Client: How does an antibody grip a surface where oily and aromatic side chains lie among charged ones? The target is a rhodanese-like domain-containing protein from Elusimicrobia bacterium UBA7019.

Target sequence: MVKEISAQDFVKLDKTKITIIDMREETEYSDSHFEGSINIPVSKFWAGIDSIPKGKAVYVFCNSGYFSEEMVILLEERGYDATNVLGGYKEIKNFMI

Starting Fv: VH: EVQLVESGGGLVKPGGSLKLSCAASGFSVGTWWMSWVRQSPEKRLEWVAEVKLGSGKTYYPDTLTGRFTISRDNAKNTLYLEMTSLRSEDTAMYYCASRLLGEEYWGQGTLVTVSA VL: DIVMTQSPSSLAVSVGEKVTMSCRSSQSVLFEDDDKNFLAWFQQKPGQSPKMLIYWGSSRFSGVPDRFTGSGSGTDFTLTISSVQAEDLAVYYCKQTYKGQTFGGGTKLEIK

Modelled complex:
Amino acid sequence: MVKEISAQDFVKLDKTKITIIDMREETEYSDSHFEGSINIPVSKFWAGIDSIPKGKAVYVFCNSGYFSEEMVILLEERGYDATNVLGGYKEIKNFMI
Amino acid sequence: EVQLVESGGGLVKPGGSLKLSCAASGFSVGTWWMSWVRQSPEKRLEWVAEVKLGSGKTYYPDTLTGRFTISRDNAKNTLYLEMTSLRSEDTAMYYCASRLLGEEYWGQGTLVTVSA
Amino acid sequence: DIVMTQSPSSLAVSVGEKVTMSCRSSQSVLFEDDDKNFLAWFQQKPGQSPKMLIYWGSSRFSGVPDRFTGSGSGTDFTLTISSVQAEDLAVYYCKQTYKGQTFGGGTKLEIK
Repeated sequence: MVKEISAQDFVKLDKTKITIIDMREETEYSDSHFEGSINIPVSKFWAGIDSIPKGKAVYVFCNSGYFSEEMVILLEERGYDATNVLGGYKEIKNFMI
Repeated sequence: EVQLVESGGGLVKPGGSLKLSCAASGFSVGTWWMSWVRQSPEKRLEWVAEVKLGSGKTYYPDTLTGRFTISRDNAKNTLYLEMTSLRSEDTAMYYCASRLLGEEYWGQGTLVTVSA
Repeated sequence: DIVMTQSPSSLAVSVGEKVTMSCRSSQSVLFEDDDKNFLAWFQQKPGQSPKMLIYWGSSRFSGVPDRFTGSGSGTDFTLTISSVQAEDLAVYYCKQTYKGQTFGGGTKLEIK
């Protein structure tokens, strides 16, 4: 159903070939974030969705993976190739170098 | 362009059974949260069944006795509510609803009347 | 079960007046991981199905006029209509989706 990737496998991807969406609120993103990610807070989603580049696979996460799962559903309905990062930023930060 | 159209309501005697349908368009019933909600003649709203997005796991309020079953047919893009052992207190307008990212869409409802 | 209590049960106002109505939950409906309240407001005009106005406590559903404002957090929520219009005659319901779904009893708004 919803495409998923582990945080461990996600951090190994070639960042130049993908789009990375961080749905956390701006203060959380500014405090720390995965390098190369674009911040589109869930609270400002409609304003930000048009800025998502076409033509690259999209990887999405929030803090826990709850809202990013739903975002992947919506993105795929709009024609994006989208994948949810399991465990969200809470897991991703454990694998950041 | 999300649309939900309920059907299958009608008059039924106590102890009877009825199966409601909800035809969906503009999204896939297999991928969104789907629910049945009823409204009594006294205008009280009560959730009666829900299907989780993706997994398809079903949920019901503790107060129901297992007389209602929610299901879906992804090929027909249709949600169902099967009701058995109907009672007069089940008389209500039955609405189909869908939800994604907090936003919710409702149909127009189908009336179920349980009367001797 | 989370019990939702709405007040007042009804009120009547003139066009142009400000209206506030309350919804209280018996338990917090705040999803702390993402700081979102699983609280929605619905409008049901006479003869119509309920329609969503507000989700996550304060986000307006598409097409909802900005005179409708949701506020509050945790257990105490308010719907405000800043300048009531004649077409706002309806019953207003709150709903939580934190544990199952439960609705408030509604607030009936009448126009004088």

Consultant: It has to cover the greasy parts without stranding charges away from water. All structures and binding outcomes here are computed, not measured. Numbering is sequential along each chain. HC and LC mark the antibody's heavy and light chains, and unprefixed residues are the target's.

Client: HC F27, in CDR-H1, has no steady target contact. What does HC F27Y do?

Consultant: Predicted affinity is about the same. The tyrosine only grazes E77, and the starting design remains the parent.

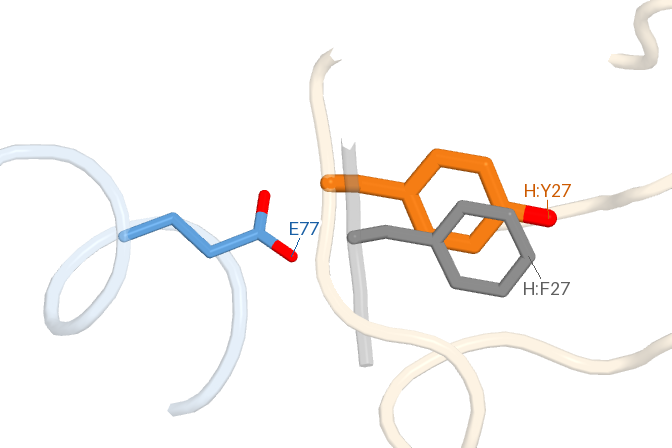
HC F27Y near E77, with the old side chain gray, the new one orange and target residues blue. Only one of the repeated predictions is pictured each time, with dashes for its possible hydrogen bonds; the text goes by what most predictions agree on, which may be fewer bonds.

Client: HC L100, in CDR-H3, packs against E70 and L74. What about HC L100N?

Consultant: That design is a poorer predicted binder. Asparagine hardly reaches W46, E70 or L74. A hydrogen bond appears between HC S28 and E77, but probably cannot repay the lost nonpolar packing.

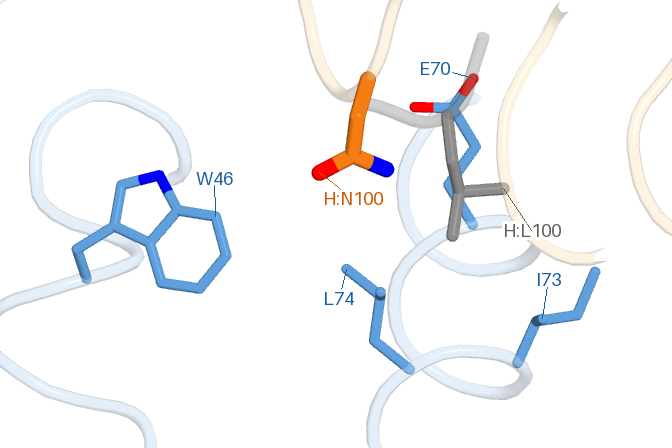
HC L100N with W46, E70, I73 and L74.

Client: And LC F38M, where the CDR-L1 phenylalanine rests on Y66 and F67?

Consultant: Predicted affinity holds level. Methionine keeps F67 and gives up Y66, so a ring seems unnecessary here.

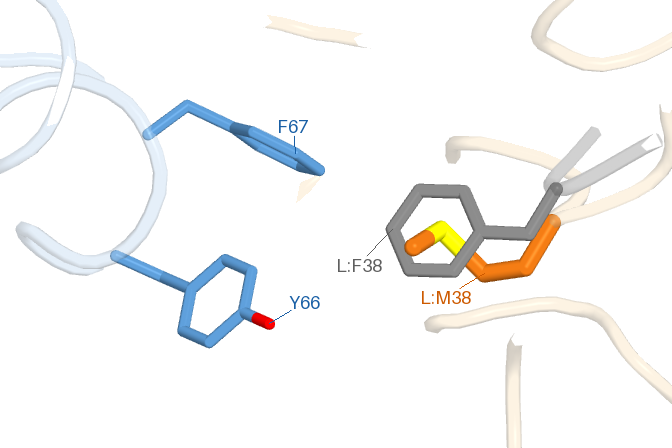
LC F38M beside Y66 and F67.

Client: LC D34, in the same loop, touches F67. How does LC D34Y fare?

Consultant: It is expected to be a weaker binder. The tyrosine lies against C62, Y66 and F67 and hydrogen-bonds to the backbone of the latter two, so its contacts alone don't explain the decline. Losing the charge may matter, as may LC K36 leaving F67.

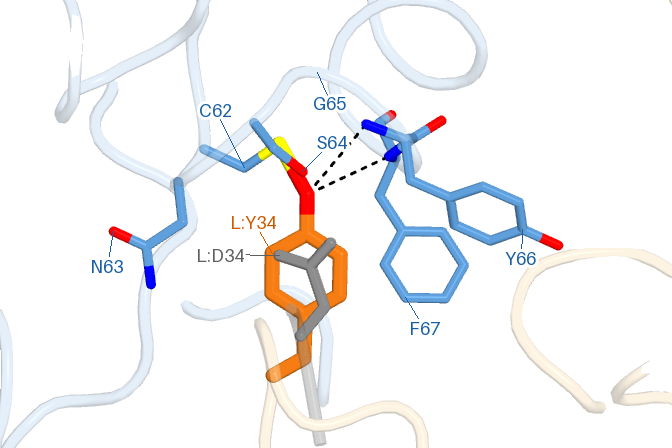
LC D34Y with the target stretch from C62 to F67.

Client: Suppose HC L100H replaces the leucine on E70 and L74?

Consultant: Predicted affinity decreases. Histidine meets W46 instead, and HC W33 loses its hydrogen bond to E70. Both polar replacements do worse, suggesting that this position needs a hydrophobic side chain.

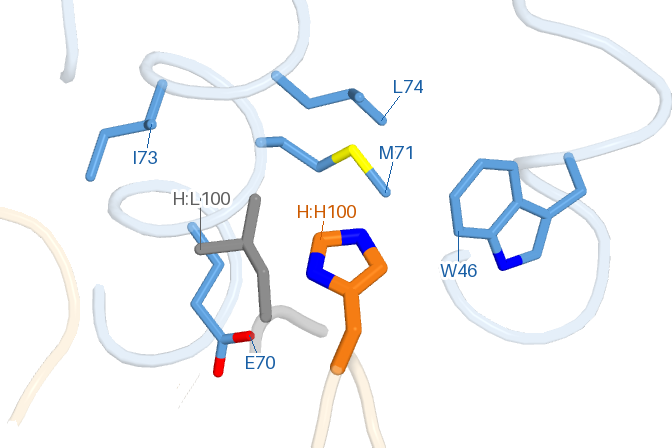
HC L100H among W46, E70, M71, I73 and L74.

Client: In CDR-H2, HC L53 sits against E69, E70 and I73. What happens with HC L53N?

Consultant: This is a better predicted binder and becomes the parent. Asparagine stays on I73 and hydrogen-bonds to E70, while HC S28 bonds to E77. A small polar group probably suits the neighboring carboxylates better than leucine does.

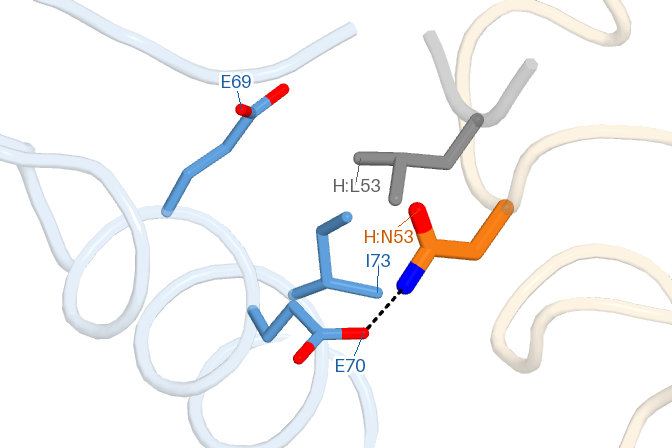
HC L53N with E69, E70 and I73.

Client: In that parent, HC L101 of CDR-H3 contacts F45, F67 and E70, with a backbone hydrogen bond to E70. What of HC L101F?

Consultant: Predicted affinity increases, and the mutation is carried forward. The ring retains those three neighbors and adds M23, V42, M71 and L74. It seems to fill a hydrophobic pocket that leucine only partly occupies.

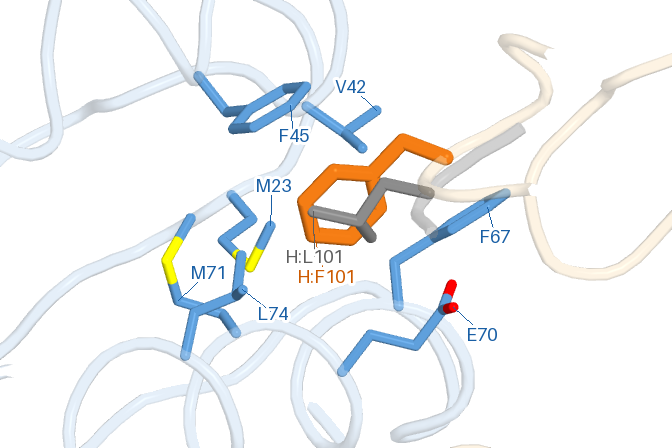
HC L101F among M23, V42, F45, F67, E70, M71 and L74.

Client: LC F31, in CDR-L1, leans on Y66. And with LC F31W?

Consultant: There is little change in predicted affinity. The larger ring still finds only Y66.

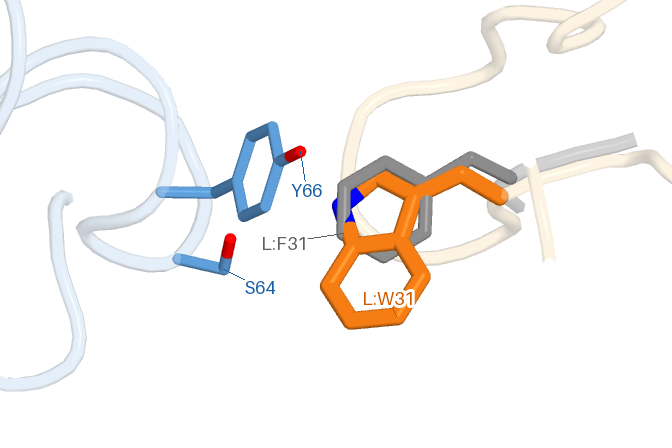
LC F31W near S64 and Y66.

Client: HC N53 bonds to E70 and touches I73. What does HC N53S do?

Consultant: It is a comparable predicted binder, so the parent keeps asparagine. Serine only brushes either residue. The advantage over leucine may therefore owe more to removing a greasy group beside the acids than to that hydrogen bond.

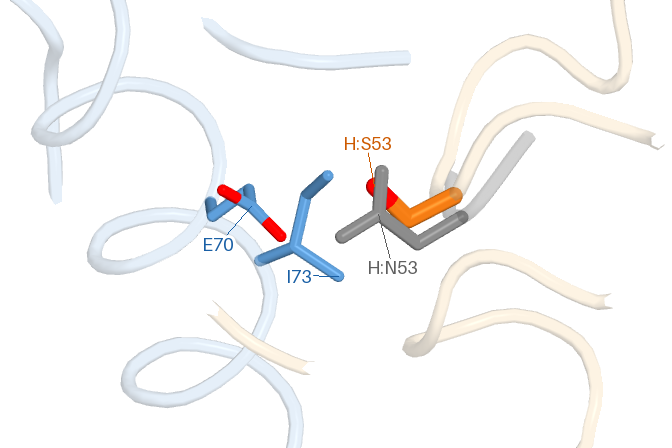
HC N53S beside E70 and I73.

Client: LC D34 now hydrogen-bonds to S64 and the N63 backbone, and touches F67. How about LC D34E?

Consultant: The design is expected to be a stronger binder and takes over as parent. Glutamate bonds to both the side chain and backbone of S64 and packs against C62, N63, Y66 and F67. The extra methylene plausibly seats the carboxylate better in this loop, preserving a charge that tyrosine lacks.

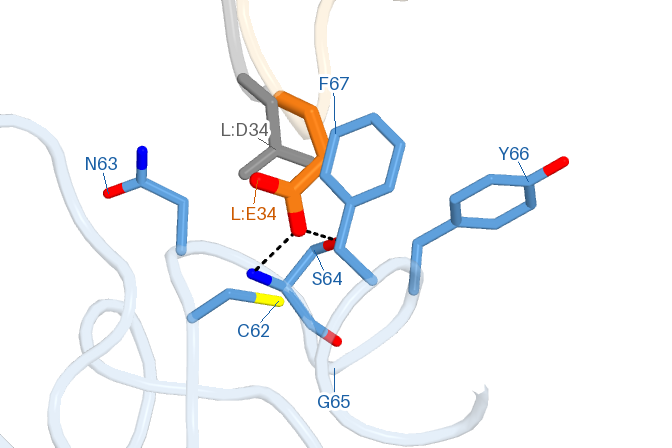
LC D34E with the target stretch from C62 to F67.

Client: What if LC F38Y adds a hydroxyl to the ring lying on Y66 and F67?

Consultant: Predicted affinity stays roughly where it is. Tyrosine only skims both residues, at no evident cost.

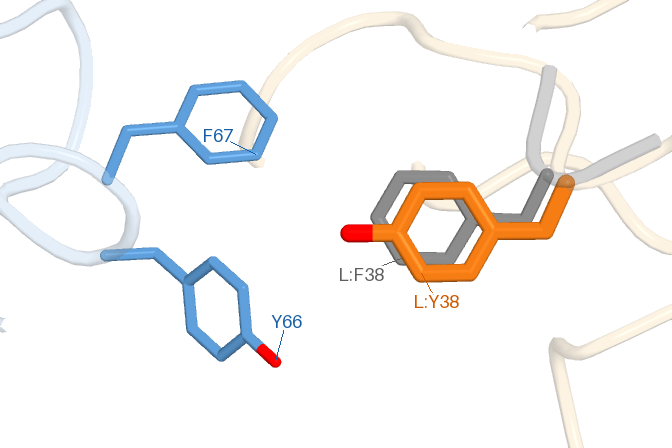
LC F38Y with Y66 and F67.

Client: HC F101 contacts M23, V42, F45, F67, E70, M71 and L74. What follows from HC F101N?

Consultant: Predicted affinity decreases sharply. Asparagine hydrogen-bonds to the V42 backbone but packs only against V42 and M71, and HC L100 slips off F45 and E70. One polar bond apparently cannot make up for vacating much of an oily pocket.

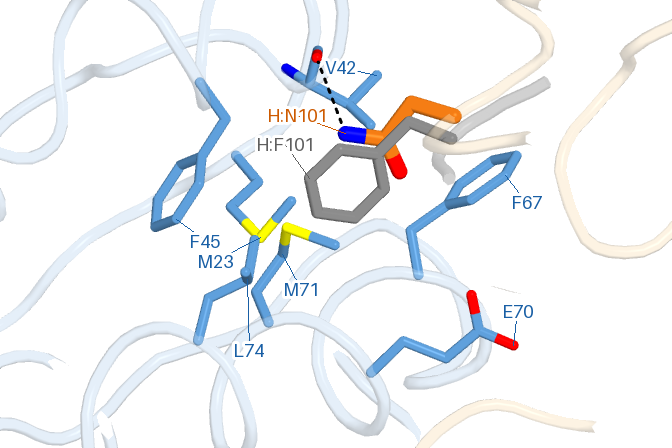
HC F101N amid M23, V42, F45, F67, E70, M71 and L74.

Client: LC E32, in CDR-L1, just grazes K90. What about LC E32T?

Consultant: It is expected to bind about as well as the parent. The new hydrogen bond to K90 comes from the antibody backbone, which needs no particular side chain.

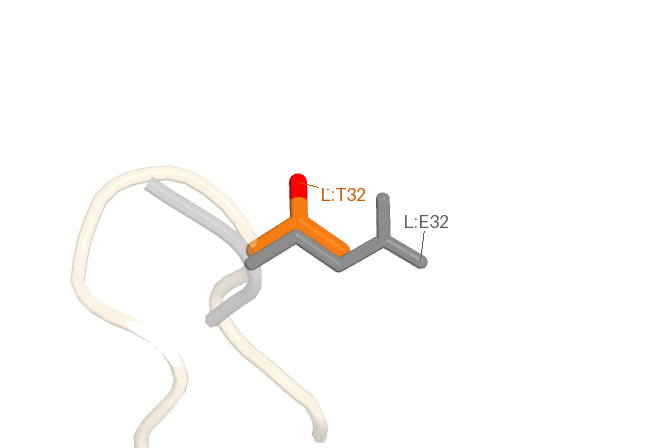
LC E32T, with no target residue near enough to be drawn.

Client: And HC W32F, where the CDR-H1 tryptophan rests against W46?

Consultant: Predicted affinity is essentially unchanged. Phenylalanine also reaches W46, so either ring seems adequate, although HC L100 and HC F101 lose touch with L74.

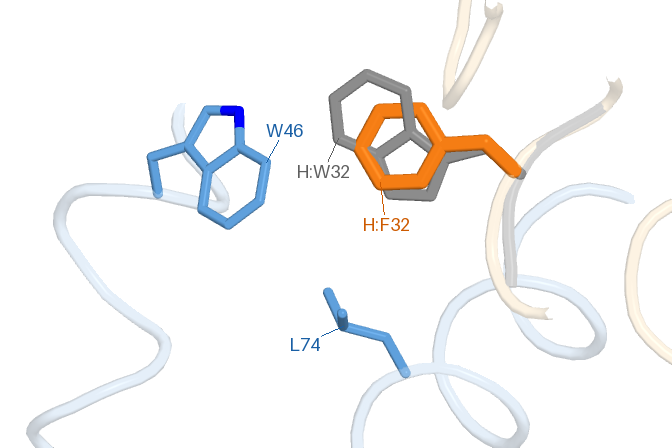
HC W32F with W46 and L74.

Client: HC K52, in CDR-H2, forms a salt bridge with E69. How does HC K52N do?

Consultant: It is a similar predicted binder, though asparagine makes no lasting contact. The ion pair may be worth little because water competes for both charges.

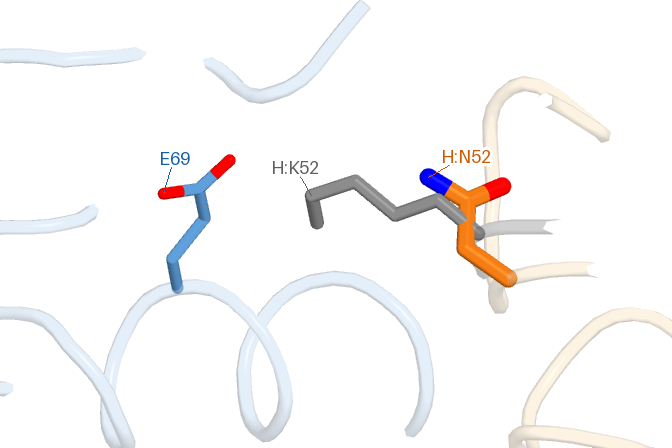
HC K52N near E69.

Client: What about LC F38R, swapping the ring on Y66 and F67 for a charged side chain?

Consultant: Predicted affinity hardly moves. Arginine merely brushes Y66, and LC D35 ends up near the like-charged E28. With methionine and tyrosine also tolerated, this position looks permissive.

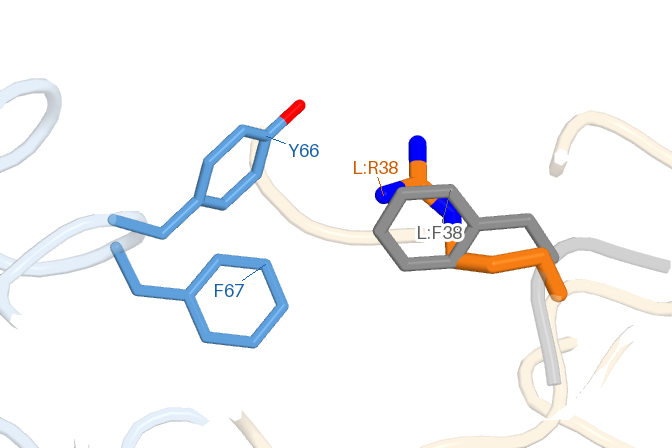
LC F38R beside Y66 and F67.

Client: HC E103, in CDR-H3, hydrogen-bonds to W46. What does HC E103L do?

Consultant: It gives a better predicted binder, which becomes the parent. Leucine settles onto V42 and F45, while HC Y105 takes over hydrogen bonding to W46 and HC V2 packs against that tryptophan. The HC K52 salt bridge is lost. Leucine probably suits this hydrophobic patch better than a carboxylate that is costly to strip of water.

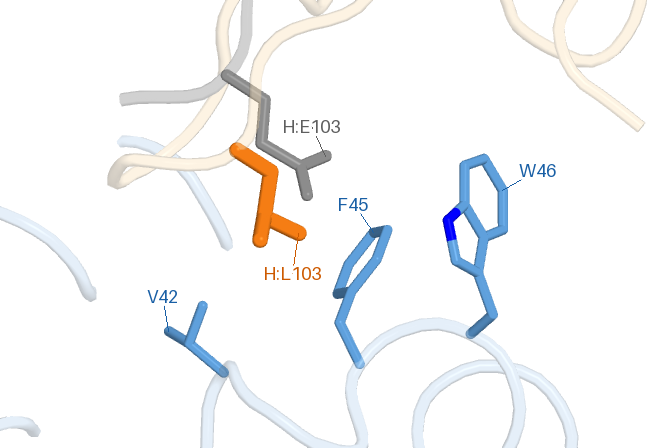
HC E103L with V42, F45 and W46.

Client: HC S28, in CDR-H1, now lies against E77. And with HC S28Y?

Consultant: Predicted affinity is much the same. The ring finds no partner beyond E77, and the parent retains serine.

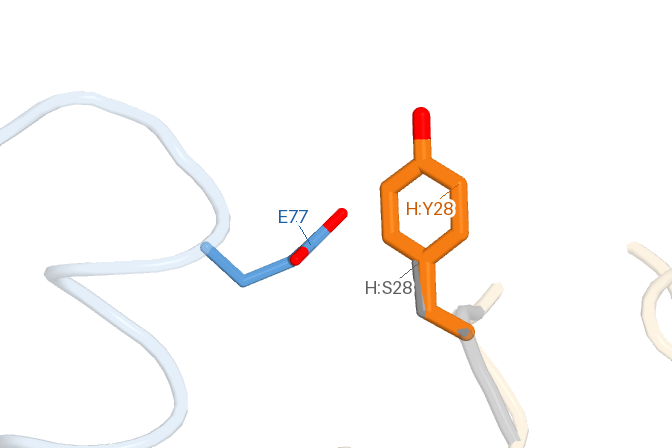
HC S28Y next to E77.

Client: Which design comes out best overall?

Consultant: The one combining HC L53N/L101F/E103L with LC D34E. It is expected to be a far stronger binder than the starting antibody, and its interface is modelled with confidence.

Final Fv: VH: EVQLVESGGGLVKPGGSLKLSCAASGFSVGTWWMSWVRQSPEKRLEWVAEVKNGSGKTYYPDTLTGRFTISRDNAKNTLYLEMTSLRSEDTAMYYCASRLFGLEYWGQGTLVTVSA VL: DIVMTQSPSSLAVSVGEKVTMSCRSSQSVLFEDEDKNFLAWFQQKPGQSPKMLIYWGSSRFSGVPDRFTGSGSGTDFTLTISSVQAEDLAVYYCKQTYKGQTFGGGTKLEIK

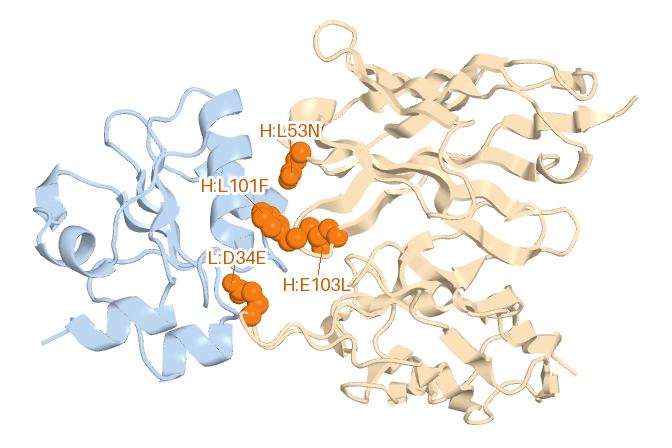
The whole final complex, with the target pale blue, the binder pale orange and side chains that differ from the start as orange spheres.

Client: So what does this target want from a binder?

Consultant: The predictions favor a hydrophobic CDR-H3: phenylalanine at HC 101 in the pocket lined by M23, V42, F45, F67 and M71, flanked by leucines at HC 100 and HC 103. Around that core, they favor a small polar residue at HC 53 beside E70, which HC W33 also hydrogen-bonds, and glutamate at LC 34 against the loop around S64. They argue against polar replacements at HC 100 or HC 101 and against tyrosine at LC 34. Larger rings at HC 28 or LC 31 bring no predicted gain, and neither the salt bridge from HC 52 nor the ring at LC 38 appears essential.